# A nanobody against a roundworm SH3 domain

A glutamate sits on one strand of this target, an SH3 domain-containing protein from Ascaridoidea, offering a negative charge beside a patch of isoleucine and tyrosine. The binder is a 112-residue nanobody.

Target sequence: MMTSSENNTSNAEHEIRNDDKTKQICRVLYDFNANADDEITIKAGDCVIIEGRINDDWLYGYTISDKSKTGRFPTTYVTQ

Starting binder: EVQLVESGGGLVQAGGSLRLSCVASGITSGLYHMAWYRQPPGNERDWVATIPGKRIIYADSVKGRFTVSRDNAKNTLYLQMNSLEPEDTATYYCWDRDREIWGQGTLVTVSS

All structures and effects on binding here come from computation, and none from measurement. Numbering runs sequentially along each chain and follows no antibody scheme.

That glutamate is target Glu51. At the start, binder Thr50 hydrogen-bonds to it, Arg97 forms a salt bridge with it, and Tyr37 bonds to its backbone. Binder Trp47 lies along the target strand from Glu51 to Ile54 and against Tyr60, while binder Asp60 hydrogen-bonds to target Ile54 and Asn55.

Each round mutates the reference, the best design so far, and is compared with it. Mutations carry forward only when the variant becomes the new reference.

## CDR2 and neighbouring CDR1

Round 1. What does I57T do in CDR2?

Prediction: Binding is weaker in the model. Binder Ile57 rests against target Asp38, Ile54 and Tyr60, whereas the threonine variant cannot be placed reliably. A smaller, polar side chain probably covers this largely hydrophobic patch less well.

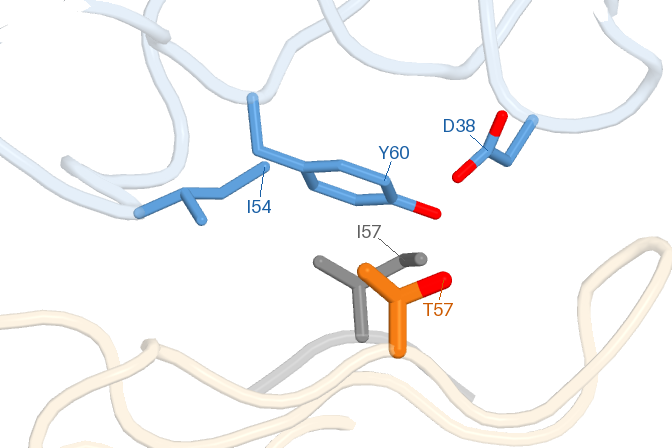
I57T near target Asp38, Ile54 and Tyr60, with the old side chain gray, the new one orange and target residues blue. In every panel, a dashed line is a polar contact in that particular model; the text follows the consensus of the predictions, so the two can differ.

Round 2. How do T50K and A59V, both in CDR2, fare together?

Prediction: The modelled interface deteriorates sharply. Binder Thr50 bonds to target Glu51 and touches Tyr60, while Ala59 only grazes target Arg53 and Ile54. No dependable pose emerges for the variant. Lysine complements glutamate in charge but may be too long here, although the valine could also be responsible.

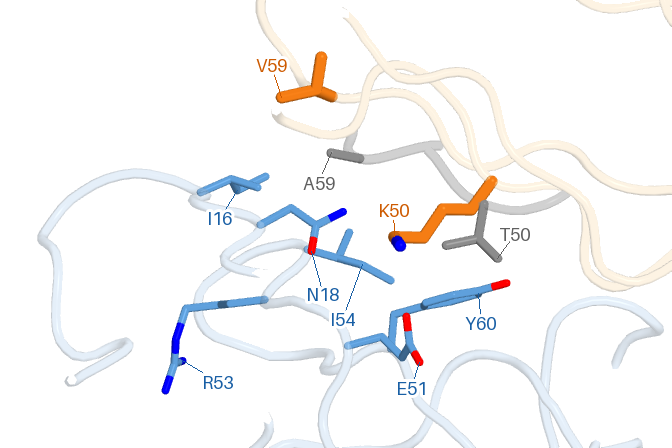
T50K and A59V with target Glu51, Arg53, Ile54 and Tyr60.

Round 3. What follows from H33Y in CDR1 with K54Y in CDR2?

Prediction: The variant is inferior by the score. Binder His33 has no stable target contact in the reference, and Lys54 leans on target Asp37. With the tyrosines, placement is uncertain. Losing a positive charge beside an aspartate may cost something, but the mutations cannot be separated.

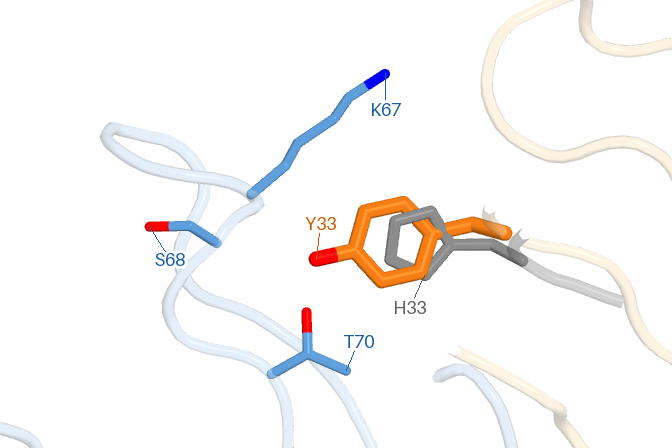
H33Y with target Lys67, Ser68 and Thr70.

Round 4. What is the effect of T50V alone?

Prediction: The nanobody is much less likely to bind, by the model, and finds no settled pose. Valine has nearly threonine's shape but lacks its hydroxyl. This suggests that binder Thr50's hydrogen bond to target Glu51 matters more than its bulk against Tyr60.

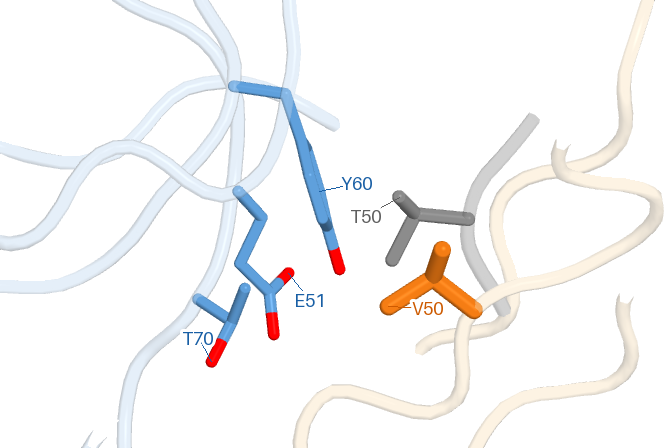
T50V with target Glu51, Tyr60 and Thr70.

## The CDR3 rim and the CDR2 face

Round 5. What happens with E100N in CDR3?

Prediction: The modelled interface improves. Binder Glu100 uses its backbone to hydrogen-bond to target Lys21, while Asn100 bonds to target Asp20. The pose shifts, bringing binder Trp95 against target Glu51 and binder Arg97 against target Lys67. A small neutral amide may suit this acidic loop in the shifted pose. E100N is carried forward in the new reference.

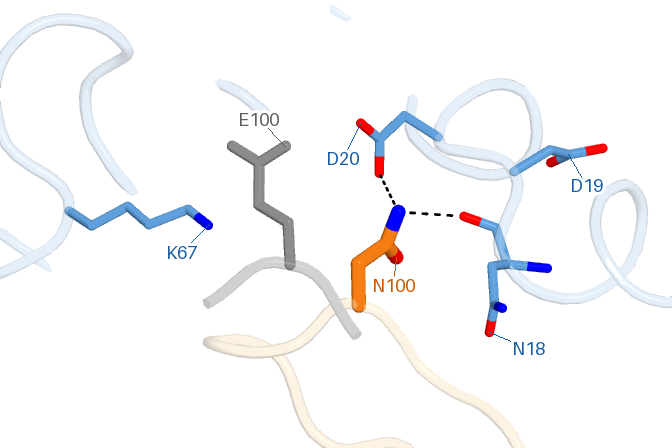
E100N with target Asn18, Asp19, Asp20 and Lys67.

Round 6. How does Y58W in CDR2 combine with W95Q in CDR3?

Prediction: Computed binding is far weaker. Binder Tyr58 only brushes target Ile54, but Trp95 lies against target Lys23 and Glu51. The variant has no trustworthy placement. Removing the broad ring at 95 is a plausible cause, though added bulk at 58 may contribute.

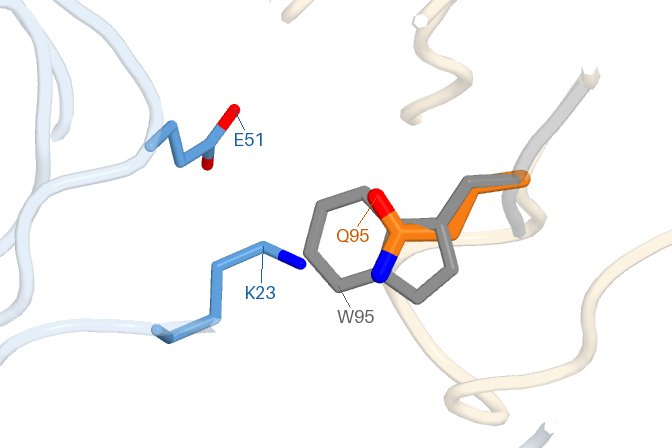
W95Q with target Lys23 and Glu51, the variant overlaid on the earlier design's pose.

Round 7. What does I57T do now that the binder carries Asn100?

Prediction: By the score, it is greatly inferior. Binder Ile57 here contacts target Ile54 and Tyr60, and threonine again leaves the pose unresolved. The repeat supports a preference for a nonpolar side chain over this patch.

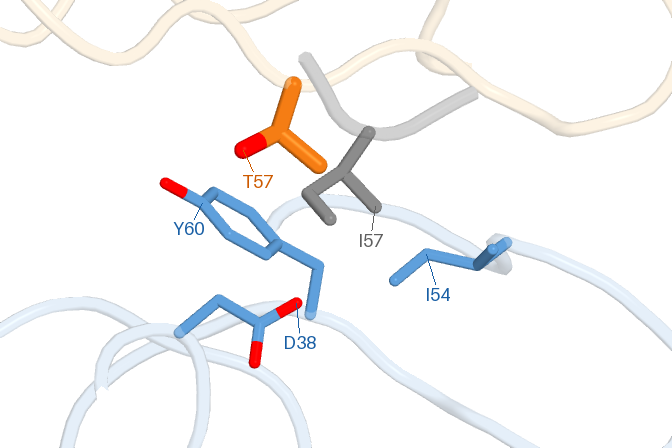
I57T with target Asp38, Ile54 and Tyr60.

Round 8. And W95F, an exchange of aromatic residues in CDR3?

Prediction: The modelled interface deteriorates badly. Binder Trp95's contacts with target Lys23 and Glu51 give way to an uncertain pose. Aromatic character alone seems insufficient, perhaps because tryptophan's larger ring is needed to reach the target or support the loop.

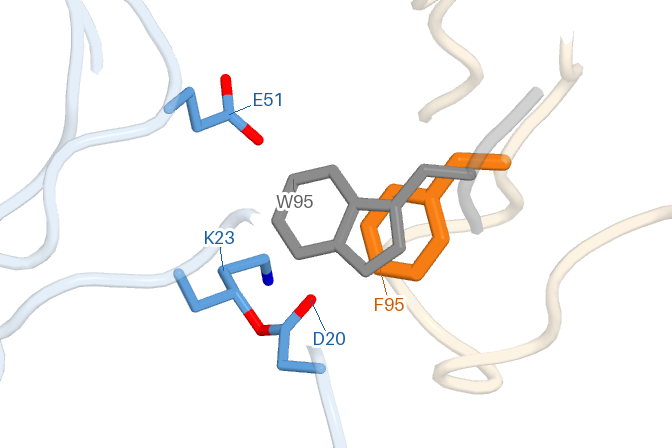
W95F with target Asp20, Lys23 and Glu51.

Round 9. What comes of pairing K54G with I57T in CDR2?

Prediction: Binding is expected to be weaker. Binder position 54 holds no lasting contact as either lysine or glycine. The pose shifts, yet Thr57 still touches target Ile54 and Tyr60, as isoleucine does. The loss is milder than with I57T alone in round 7, so glycine may help the loop adjust, but the contacts do not show how.

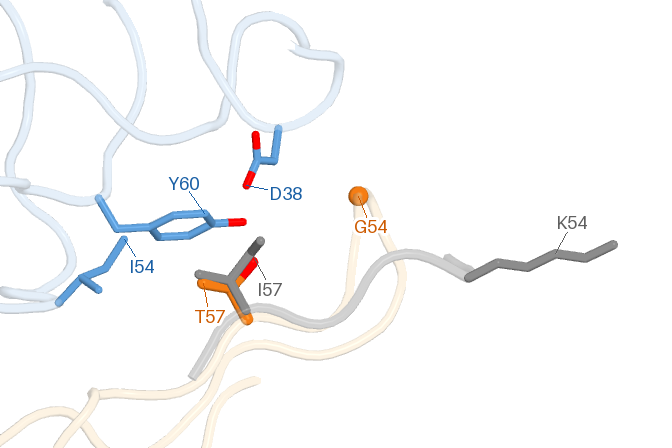
I57T and K54G with target Asp38, Ile54 and Tyr60.

## The strand surface under CDR3 and CDR2

Round 10. How does CDR3 respond to R97F with I101L?

Prediction: Binding becomes far less likely, by the model. Binder Arg97 forms a salt bridge with target Glu51, lies against Tyr62 and Lys67, and hydrogen-bonds to Thr70 and the Lys67 backbone, despite that lysine's like charge. Binder Ile101 has no regular contact. The variant's pose is unreliable, plausibly because phenylalanine lacks arginine's polar groups, though I101L is not tested alone.

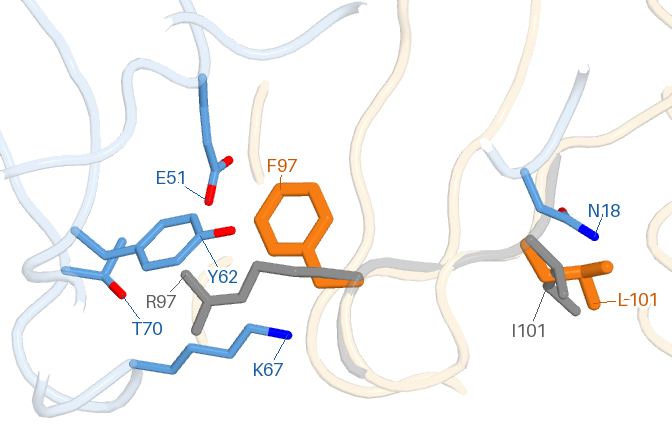
R97F and I101L with target Glu51, Tyr62, Lys67 and Thr70, the variant overlaid on the earlier design's pose.

Round 11. What about T50V in CDR2 with R97Q in CDR3?

Prediction: Predicted binding is much weaker, with no clear pose. Binder Thr50 and Arg97 both engage target Glu51, and the mutations remove the hydroxyl of one and the charge of the other. T50V alone is already costly in round 4, so glutamine's share is unknown.

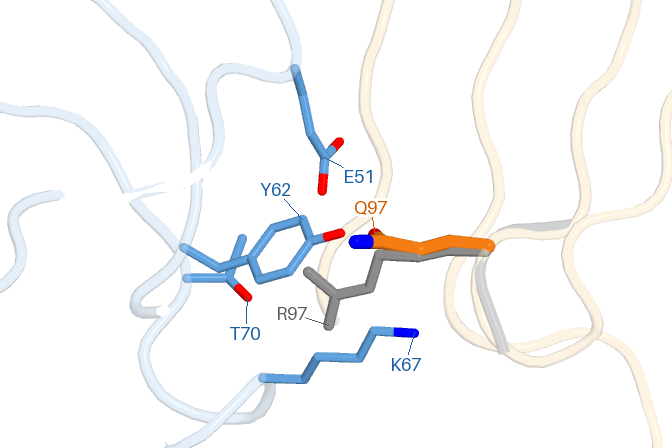
R97Q with target Glu51, Tyr62, Lys67 and Thr70, the variant overlaid on the earlier design's pose.

Round 12. Where do R55Y and I57G in CDR2 lead?

Prediction: This pair is far inferior by the score. Binder Arg55 touches target Asp38, and Ile57 covers target Ile54 and Tyr60. The model cannot place the variant with confidence. Either the lost positive charge near an acid or the missing hydrophobic side chain could account for this.

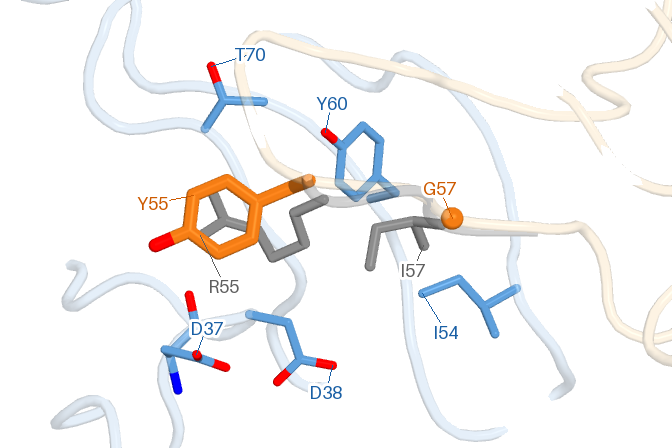
R55Y and I57G with target Asp37, Asp38, Ile54 and Tyr60, the variant overlaid on the earlier design's pose.

Round 13. What does R97K, which keeps the positive charge, do in CDR3?

Prediction: The modelled interface deteriorates severely, and no firm pose remains. Charge alone is evidently not enough. Binder Arg97's flat guanidinium group can donate hydrogen bonds in several directions, and lysine probably cannot match its fit among target Glu51, Tyr62, Lys67 and Thr70.

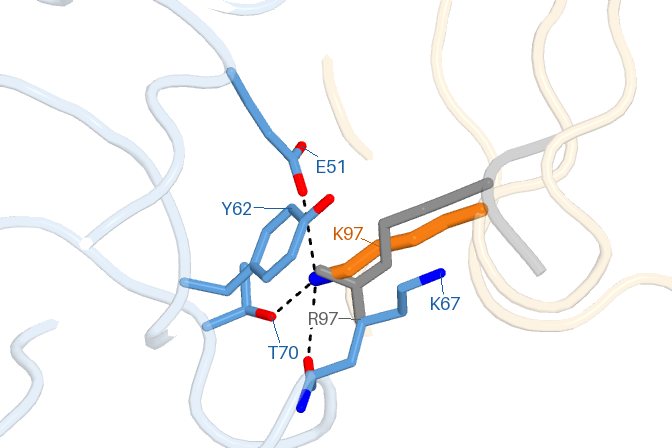
R97K with target Glu51, Tyr62, Lys67 and Thr70.

Round 14. How do R55I in CDR2 and R97P in CDR3 fare?

Prediction: The model makes binding much less likely and leaves the placement in doubt. Isoleucine removes binder Arg55's charge beside target Asp38. Proline cannot reproduce binder Arg97's bonds to target Glu51, Lys67 and Thr70, and may distort CDR3. Their separate effects are unknown.

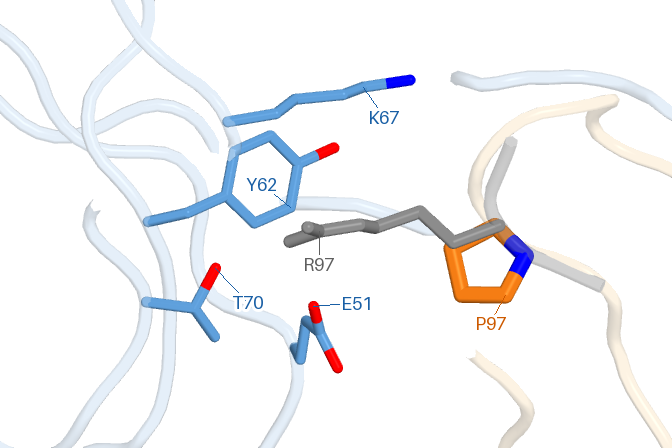
R97P with target Glu51, Tyr62, Lys67 and Thr70, the variant overlaid on the earlier design's pose.

Round 15. What is the result of I57L, a swap of isomers in CDR2?

Prediction: Computed binding weakens greatly, and the pose is undetermined. Leucine matches isoleucine in size and hydrophobicity but branches farther from the backbone. The fit of binder position 57 against target Ile54 and Tyr60 therefore seems to depend on shape too.

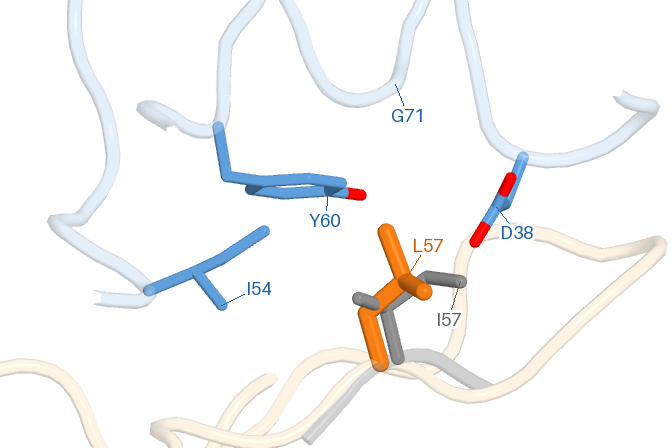
I57L with target Asp38, Ile54 and Tyr60.

## Target loops and the CDR2 flank

Round 16. What does N100Y do in CDR3?

Prediction: It is inferior by the score. Binder Asn100's bond to target Asp20 is replaced by Tyr100 touching target Arg17 and bonding to Lys67. As the pose shifts, binder Trp95 trades target Glu51 for Asp20, and binder Arg97 stops leaning on target Lys67. The large ring may gain its contacts at its neighbours' expense.

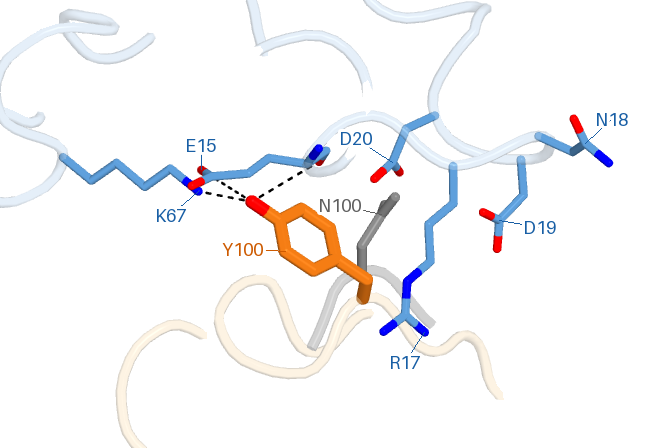
N100Y with target Arg17, Asp20 and Lys67.

Round 17. What follows from I56P in CDR2 with N100E in CDR3?

Prediction: Predicted binding is much stronger, and this variant becomes the reference. Binder position 56 makes no stable target contact before or after. Binder Glu100 gives up Asn100's bond to target Asp20 and just grazes Lys67. The pose shifts, and binder Arg97 loses its salt bridge with target Glu51. These changes do not explain the gain.

Because N100E restores the original residue, this design differs from the start only by I56P, and it is far superior to the start by the score. That comparison isolates proline, which may act by stiffening CDR2 in a favorable shape.

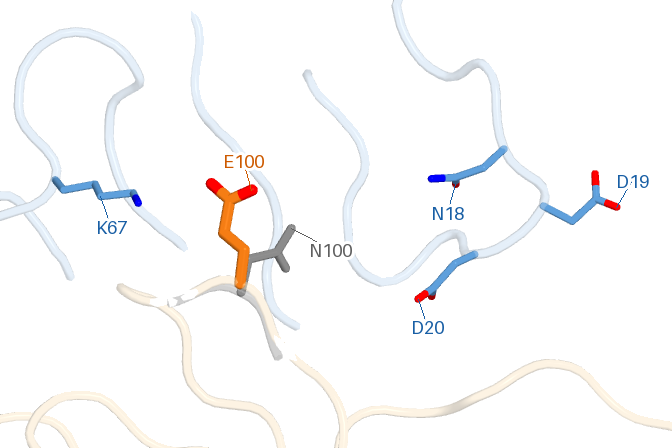
N100E with target Asn18, Asp19, Asp20 and Lys67.

Round 18. How does I57L behave next to binder Pro56?

Prediction: The modelled interface deteriorates greatly. Binder Ile57 contacts target Ile54 and Tyr60, whereas Leu57 contacts Asp38 and Tyr60. Binder Arg97 regains its salt bridge with target Glu51, but binder His33 and Thr50 lose their hydrogen bonds to it. The restored bridge apparently cannot offset those losses and the slip away from target Ile54.

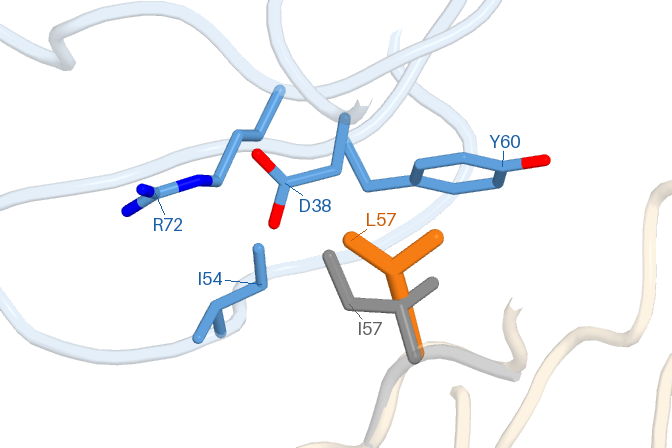
I57L with target Asp38, Ile54, Tyr60 and Arg72, the old binder overlaid on the new pose.

Round 19. What do A59Y in CDR2 and R97Y in CDR3 do together?

Prediction: The variant is much less likely to bind, by the model, and has no convincing pose. Binder Ala59 lightly touches target Arg53 and Ile54, where tyrosine may crowd. At binder position 97, tyrosine might meet target Tyr62 but probably cannot duplicate arginine's bonds to Thr70 and the Lys67 backbone. Neither mutation is isolated.

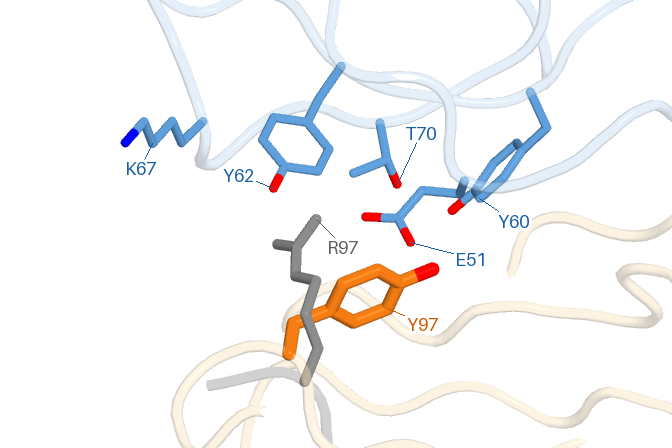
R97Y with target Glu51, Tyr62, Lys67 and Thr70.

## What this target wants

The best design overall comes from round 17 and carries I56P as its only change from the start. Its predicted interface is moderately confident.

Best binder: EVQLVESGGGLVQAGGSLRLSCVASGITSGLYHMAWYRQPPGNERDWVATIPGKRPIYADSVKGRFTVSRDNAKNTLYLQMNSLEPEDTATYYCWDRDREIWGQGTLVTVSS

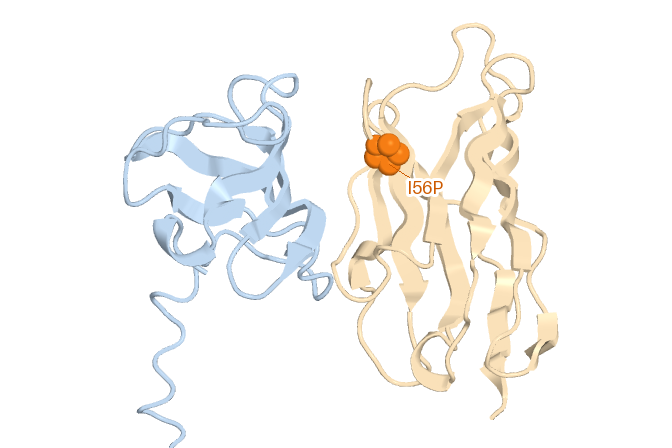
The whole final complex, with the target pale blue, the binder pale orange and the side chain that differs from the start as orange spheres.

The predictions favor hydrogen-bond donors around target Glu51: binder His33 and Thr50, with Tyr37 reaching its backbone. Over target Ile54 and Tyr60 they favor the nonpolar surfaces of binder Trp47 and Ile57. Alongside, binder Asp60 bonds to target Ile54 and Asn55, and binder Arg55 forms a salt bridge with target Asp37. Binder Tyr37, Trp47 and Asp60 are never mutated, so their importance is inferred from contacts alone.

At binder position 97, the predictions favor arginine, lying against target Tyr62 and bonding to Thr70 and the Lys67 backbone. Its salt bridge with target Glu51 appears dispensable. Proline is favored at binder position 56 despite making no steady contact. At 100, asparagine beats glutamate and tyrosine when position 56 is isoleucine, but it is untested with proline.

The predictions argue against tyrosine at binder position 100 and, above all, against seemingly conservative swaps: T50V, I57L, I57T and R97K, as well as W95F, although Trp95 is not a main contact in the best design. At these positions, the exact shape and hydrogen-bonding groups of a side chain seem to count for more than its broad chemical class.